The target is ketosteroid isomerase, a bacterial enzyme that shifts a double bond within steroids. The site considered here is a surface formed mainly by helices near its N-terminus and a neighbouring strand.

Target sequence: MDKHTAILKKAYYAMNVRDVDTALSMMHPEVCWSNGTEGGYVQGVTNVRDYWAKQWSIIDPDVEPLQFTNEGNGKITVDVRQVIRDMHENVVSDDTLKHVFLMKDGLIASMEVHKHGN

The binder is a 124-residue nanobody with three binding loops, CDR1, CDR2 and CDR3.

Starting sequence: QVQLQESGGGLVQPGGSLRLSCAASGFMQTTGETSWVRQAPGEGREWVSDIFSGSKWQFYADSVKGRFTIARDNVKNTLYLLMDSLKSDDTAVYYCARNDWASSIMWDGYYQHWGQGTQVTVSS

Co-folded model of the target and the binder:
Amino acid sequence: MDKHTAILKKAYYAMNVRDVDTALSMMHPEVCWSNGTEGGYVQGVTNVRDYWAKQWSIIDPDVEPLQFTNEGNGKITVDVRQVIRDMHENVVSDDTLKHVFLMKDGLIASMEVHKHGN
Amino acid sequence: QVQLQESGGGLVQPGGSLRLSCAASGFMQTTGETSWVRQAPGEGREWVSDIFSGSKWQFYADSVKGRFTIARDNVKNTLYLLMDSLKSDDTAVYYCARNDWASSIMWDGYYQHWGQGTQVTVSS
């Protein structure tokens, strides 16, 4: 197992238990993070923190990493199962997606979401 | 004091099955990351599978996916590797190794604790 995959496993766990500080510590300060709510990207860890705070005030996502594929040159593709619940615990979506990470110097430089099998 | 002890290796024919065990003491297998890592003669170490931090999350190397199954018995504090459809390329010493997540990004020492290993030999 390569070190970037290990970092991503820990990042997924931290995000799912809402340990924001641990998750952000694995990101480049200028990280480019996909905005799944409005489209486009969120730039920088401060803005990612704000983005997650807003997101988790209206939905409760649970993102399970299923498979990691090291594409080389710092690129890792992750197949995920994302179950999103509303604030009343109703499931509003249950999808399989791809997250594409670019890793640089042991940190997450970017994350993109690619919908797969919709 | 943390200890890991593998067992269950042996000689088996291609297509055969084995179950490896990793008994743990001094920590709970439900914490941190516990992995199976193998080393074939003259090769570097190859990560095989892990089970992640009290969760149901299980991951496999592509070379073993669909053939190997990792499992944890929390009552016995024991990790298992169920190996089916064994091939000659699976011949190796199999280690149980643990990362406590206290030093999660120390690549020269990613695993703080190792078992002694158990030999698996697949030959006709």

Residues are numbered sequentially along each chain, without an antibody numbering scheme. All structures and outcomes here come from computation, not experiment. Each design makes one or more replacements in the running best, which at first is the starting nanobody, a binder with no reliably modelled position on the target.

Is the F59K variant an improvement over the starting nanobody for binding the target?

Prediction: No, it's a step backward. This CDR2 replacement trades an aromatic ring for a flexible, positively charged chain. Neither version has a dependable pose, so contacts cannot explain the difference. F59 stays.

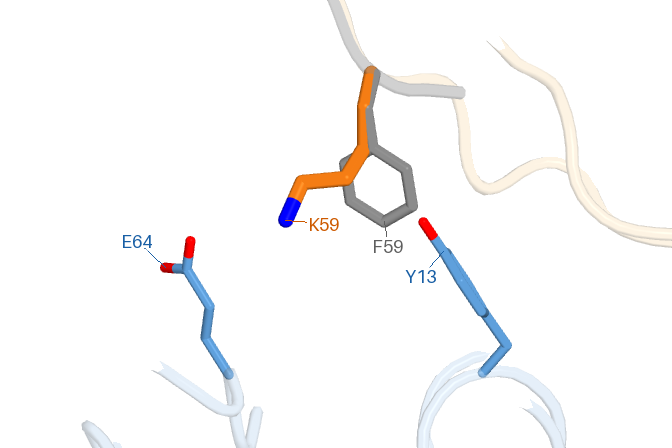
F59K near target Y13 and E64, with the old binder laid onto the new pose; the old side chain is gray, the new one orange and target residues blue. Dashes in these pictures mark polar contacts in a single prediction; the description keeps to bonds found in a majority of the models.

Does N99D favour or disfavour binding to the target?

Prediction: It favours binding. The nanobody now takes a defined pose, in which D99 of CDR3 forms a salt bridge with target K10. Aspartate is about the size of asparagine but negatively charged, so attraction to the lysine is the likely reason. This design becomes the running best.

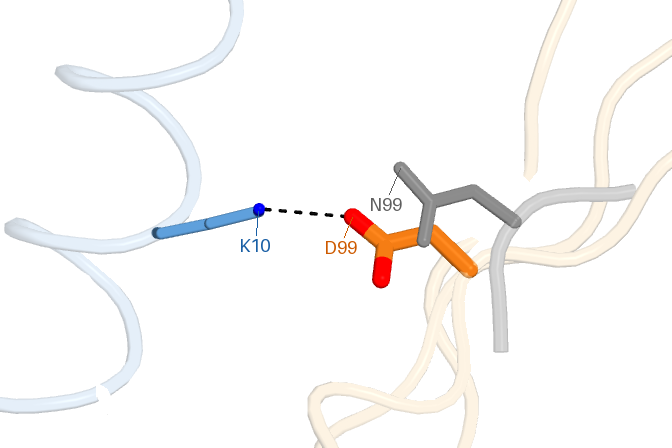
N99D beside target K10.

Do S53P, Q58K and M106R together bring about stronger binding than that of the running best?

Prediction: No; binding is about the same. In CDR2, P53 rests against target Y13, where serine had no lasting contact, and position 58 stays out of the interface. In CDR3, R106 gives up the packing that methionine had with target I7 and G106. The gain and loss may cancel. None of the three is kept.

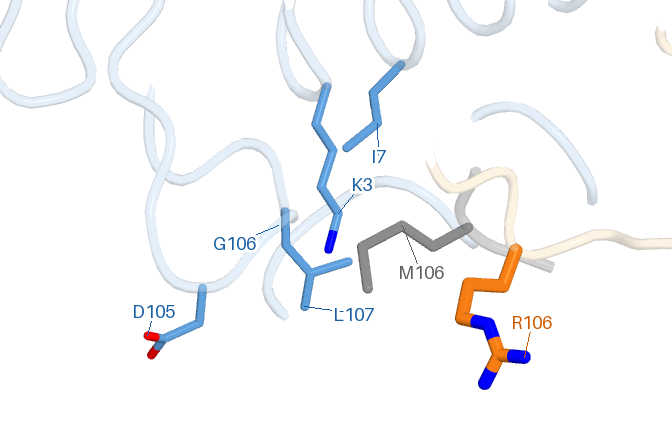
M106R with target K3, I7, D105, G106 and L107.

Does combining S53P with W57M weaken or strengthen the association with the target?

Prediction: It weakens it greatly. In the running best, W57 of CDR2 lies across target Y12, Y13, N16, E64 and P65, while S53 has no steady partner. The variant cannot be placed with confidence. Since proline was tolerated in the previous design, losing the broad tryptophan ring is the likelier cause, though it is not tested alone.

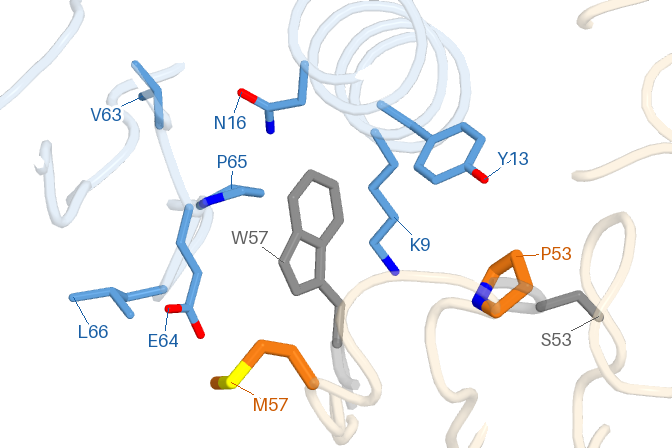
W57M and S53P laid onto the earlier pose, near target K9, Y13, N16, E64 and P65.

Is the T31N variant a better binder than the running best?

Prediction: No, it's on par. T31 of CDR1 only grazes target Y13, whereas asparagine packs against it and makes a hydrogen bond. Elsewhere, binder M106 loses contact with target G106. An added hydrogen bond need not be a net gain, partly because polar groups must give up water to form it. T31 stays.

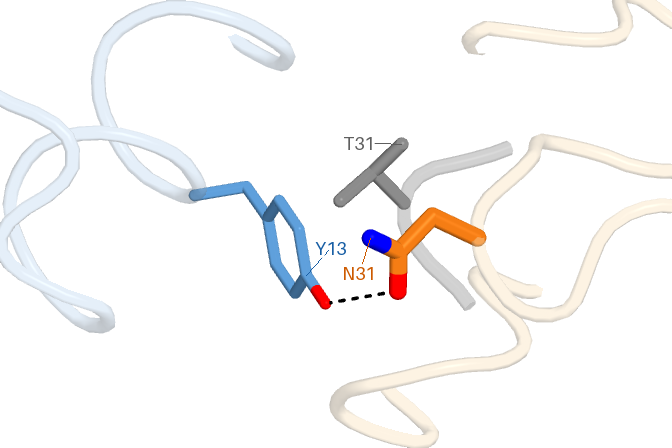
T31N beside target Y13.

Do F52Y and S53N favour or disfavour binding?

Prediction: They disfavour it. Before the change, F52 of CDR2 leans on target K9 and S53 makes no lasting contact; afterwards the pose is uncertain. The added hydroxyl or the larger amide may fit poorly here, but the two effects cannot be separated. Both are dropped.

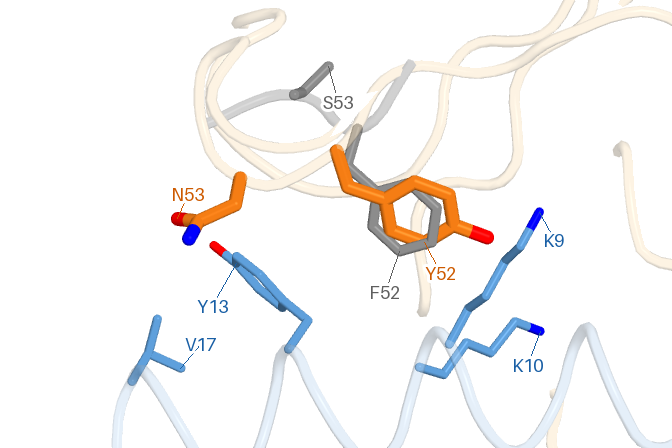
F52Y and S53N with target K9, K10, Y13 and V17.

Do S53P, G54N and W57M bring about stronger binding than that of the running best?

Prediction: Yes, stronger binding results. P53 and N54 both press on target Y13, which serine missed and glycine hardly reached. M57 keeps tryptophan's contacts with target Y12, Y13 and P65, loses N16 and E64, and adds K9. Binder F52 also gains target K10, and binder W107 gains target I7.

S53P and W57M fared very badly without G54N, so asparagine makes the difference in this combination, perhaps by covering Y13 or by restraining a loop that glycine leaves flexible. All three replacements are carried forward.

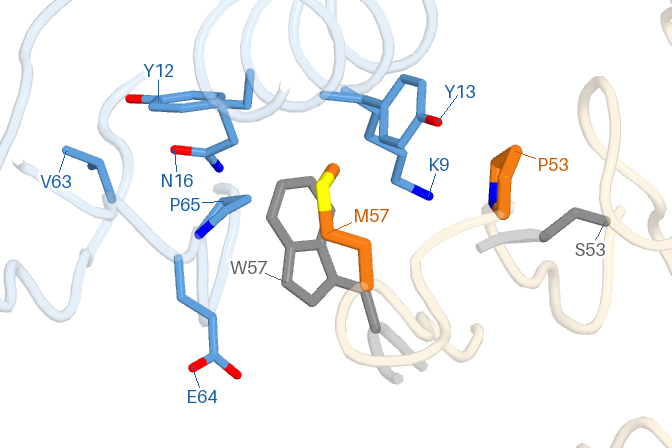
W57M and S53P with target K9, Y12, Y13, N16, E64 and P65.

Does the variant with W101M and D108M weaken or strengthen the association?

Prediction: It weakens it sharply. In CDR3, W101 lies against target K10 and Y13, while D108 just brushes target K3. With two methionines, no reliable pose remains. A flexible chain probably cannot stand in for the flat tryptophan ring, although removing a negative charge near a lysine may also matter. Neither is kept.

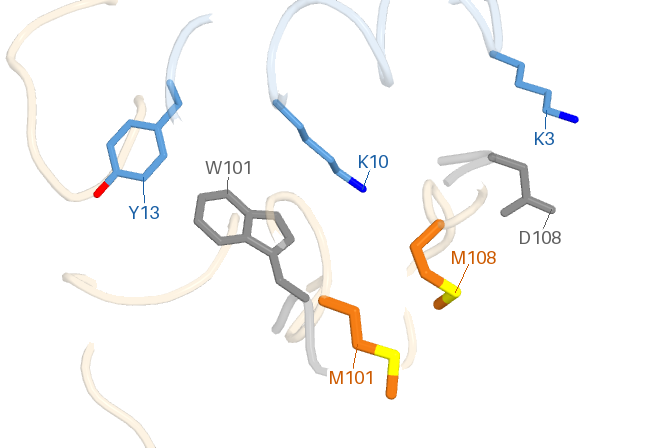
W101M and D108M laid onto the earlier pose, with target K3, K10 and Y13.

Is the design with E33Q and M106R an improvement over the running best?

Prediction: Yes, an improvement. E33 of CDR1 only skims target K10, and Q33 skims both M1 and K10. Binder M106 has no steady partner by this stage, and R106 lightly touches target I7. Such faint contacts do not explain the gain or show which replacement supplies it. Both join the running best.

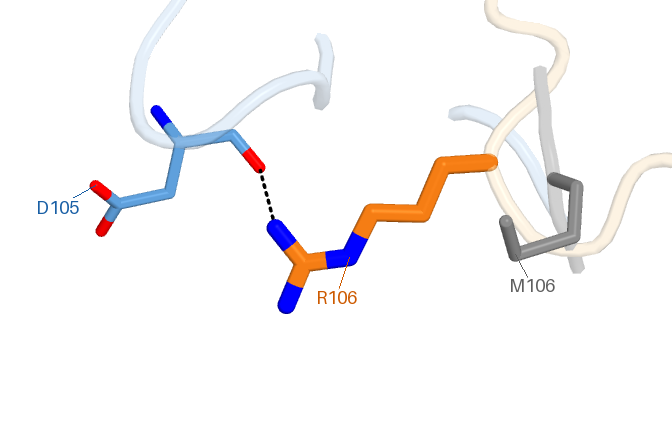
M106R near target D105.

Do N54S and G109V favour or disfavour binding to the target?

Prediction: They strongly disfavour it. N54 sits against target Y13, G109 of CDR3 has no regular contact, and the variant loses its defined pose. Serine may be too short to do asparagine's job, or valine may distort a backbone shape that needs glycine. The running best is unchanged.

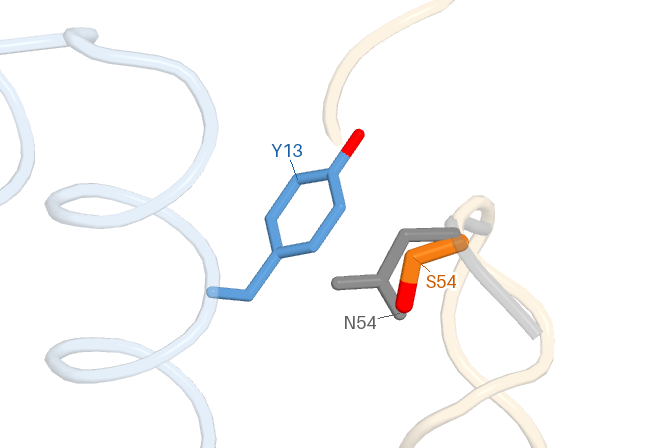
N54S beside target Y13.

Do M57V and W107L bring about tighter binding than that of the running best?

Prediction: Yes, binding is stronger. The pose shifts: where M57 lay on target K9, Y12, Y13 and P65, the shorter, branched V57 meets E64 and L66 on the strand. Binder F52 picks up target Y12 and P65, and binder S55 hydrogen-bonds to E64. In exchange, binder N54 leaves target Y13, binder F59 leaves P65, and binder K56 loses its salt bridge to target D62.

In CDR3, W107 had only glancing contact with target K3, A6 and I7, and L107 has none that lasts. Valine may let CDR2 settle better against the strand, but neither replacement is isolated. Both are carried forward.

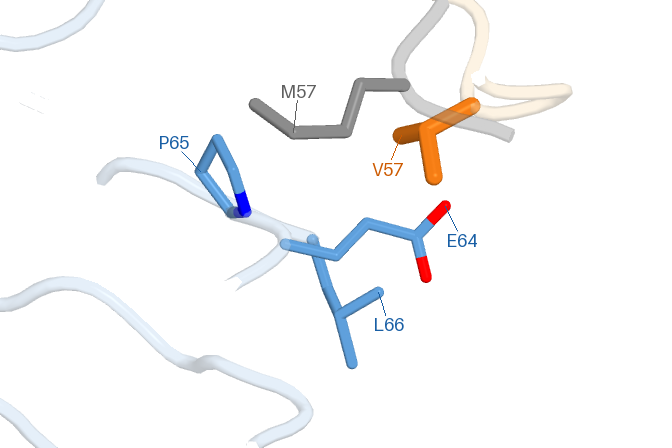
M57V with target E64, P65 and L66, the old binder laid onto the new pose.

Does W101Y weaken or strengthen the association of the binder with the target?

Prediction: It weakens it greatly. W101 now spans target K9, K10 and Y13, and with tyrosine the binder has no trustworthy placement. Being aromatic is apparently not enough. The larger double ring of tryptophan probably covers the lysines' hydrocarbon stems and the target tyrosine better. W101 stays.

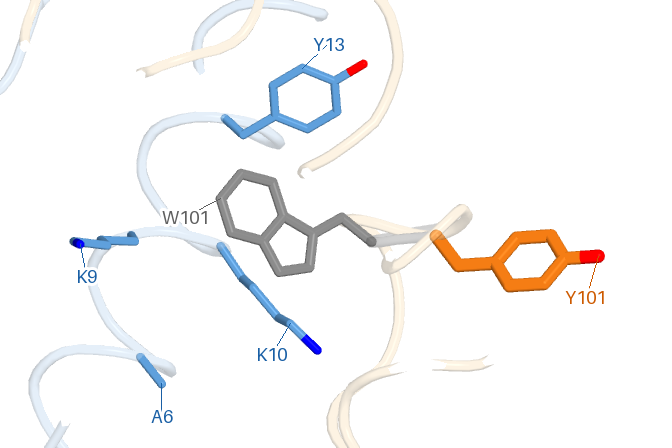
W101Y with target A6, K9, K10 and Y13.

Is the S103N variant an improvement over the running best?

Prediction: No, it's a large step backward. S103 of CDR3 makes a backbone hydrogen bond with target K10, while N103 holds no steady contact. Even a bond involving backbone can depend on the side chain: the bulkier asparagine may keep the loop from coming close enough. S103 stays.

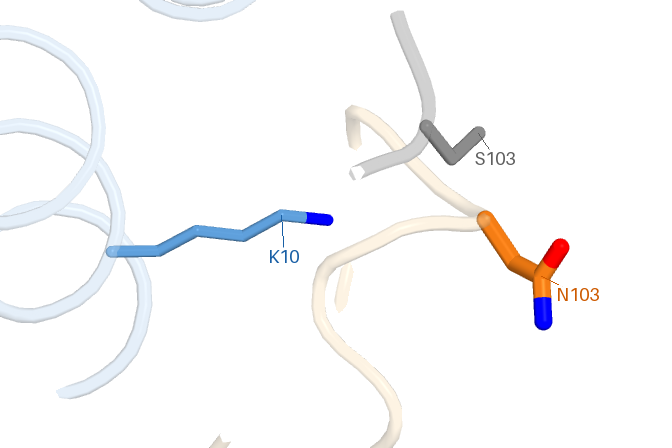
S103N beside target K10.

Do V57M, A102R and S104P favour or disfavour binding?

Prediction: They disfavour it. The pose shifts and M57 returns to target K9, Y12, Y13 and P65. The earlier contacts of binder N54, K56 and F59 come back, while F52 loses target Y12 and P65 and S55 loses E64. In CDR3, R102 lacks alanine's light contact with target D19 and T22. P104 loses serine's backbone hydrogen bond to target S25, plausibly because proline restricts the backbone and has no amide hydrogen. Any of the three could contribute, and none is kept.

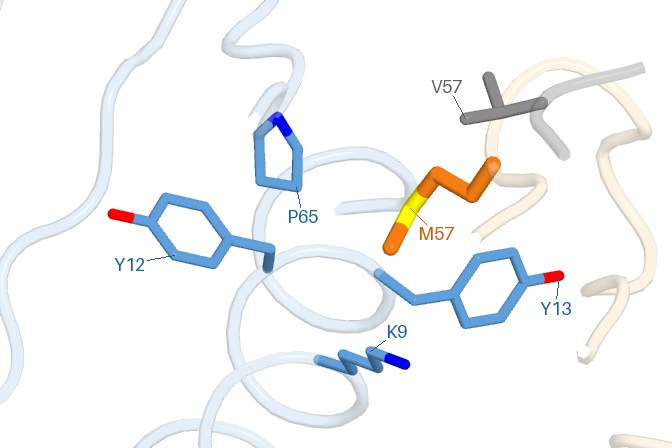
V57M with target K9, Y12, Y13 and P65, the old binder laid onto the new pose.

Do V57M and W101Y bring about stronger binding than that of the running best?

Prediction: No, binding weakens. M57 again trades target E64 and L66 for K9, Y12, Y13 and P65, with the same losses at binder F52 and S55. Y101 keeps target Y13 but leaves K9 and K10 for A14, T22 and a hydrogen bond to D19. Binder N54 regains Y13, and binder D99 recovers a salt bridge to K10 that the running best lacks. The setback is smaller than with W101Y alone, suggesting that methionine permits an arrangement that partly accommodates tyrosine. Both are dropped.

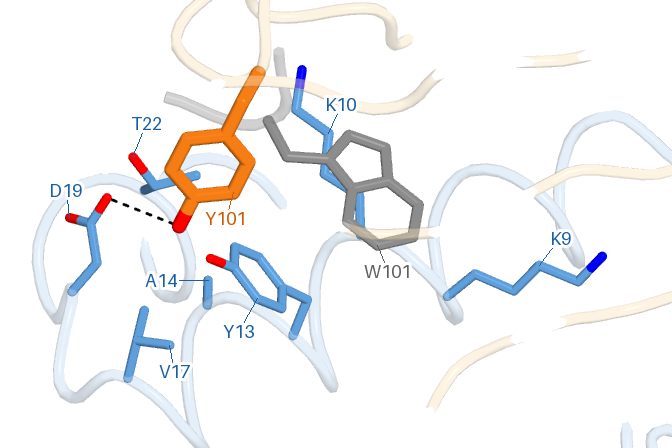
W101Y with target K9, K10, Y13, A14, D19 and T22.

Does A102R by itself weaken or strengthen the association?

Prediction: It weakens it severely. A102 just reaches target D19 and T22, and with arginine the pose becomes unreliable. A nearby aspartate does not guarantee a salt bridge: the long side chain may lack room, or be repelled by the target's lysines. A102 stays.

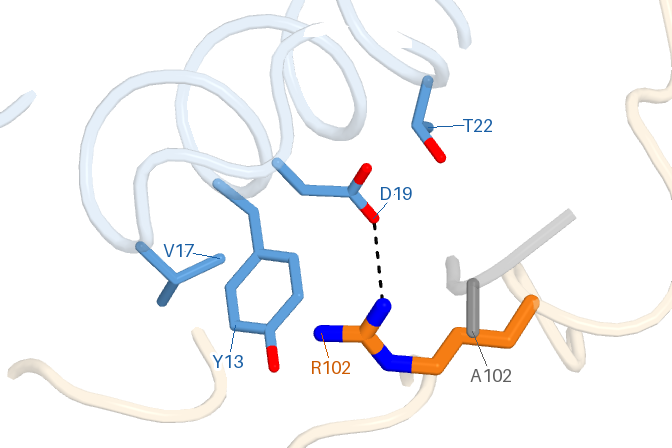
A102R with target Y13, V17, D19 and T22.

The best design overall is the one that introduces M57V and W107L. Relative to the start, it carries E33Q, S53P, G54N, W57V, N99D, M106R and W107L. It is predicted to bind far better than the starting nanobody, with moderate confidence in the modelled interface.

Final sequence: QVQLQESGGGLVQPGGSLRLSCAASGFMQTTGQTSWVRQAPGEGREWVSDIFPNSKVQFYADSVKGRFTIARDNVKNTLYLLMDSLKSDDTAVYYCARDDWASSIRLDGYYQHWGQGTQVTVSS

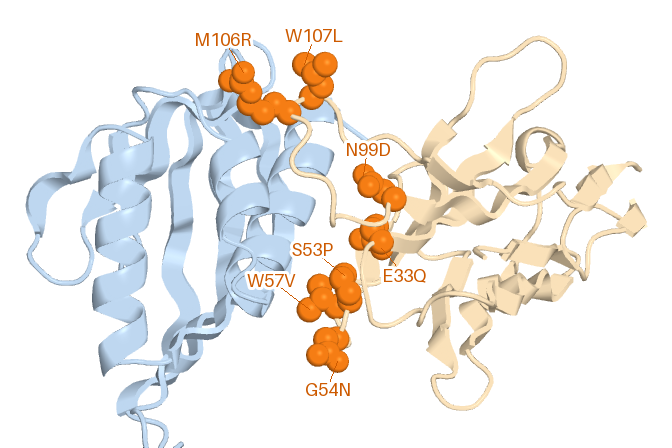
The final complex, with the target pale blue, the binder pale orange and side chains that differ from the start as orange spheres.

What does this target want from a binder? The predictions favour ring-shaped side chains around target K9, K10 and Y13. Binder W101 covers all three, F52 links K9, Y12 and Y13 to P65, P53 rests on Y13, and F59 joins K9 to L66 and F68. At binder position 57, they favour a compact valine facing target E64 and L66.

Small or polar residues complete the modelled interface. Binder D50 forms a salt bridge with target K9, S55 hydrogen-bonds to E64, and G32, S103 and S104 make backbone hydrogen bonds with target Y13, K10 and S25, respectively. At the edge, binder W47 and D108 lie against target M1 and K3. Binder D99, N54 and the pair Q33 and R106 are favoured when introduced, although none is a main contact in the final pose.

The predictions argue against shrinking W101, putting lysine at 59, or replacing the small A102 and S103 with arginine and asparagine. They also favour judging replacements in context, since one neighbouring change can turn a poor combination into a better design.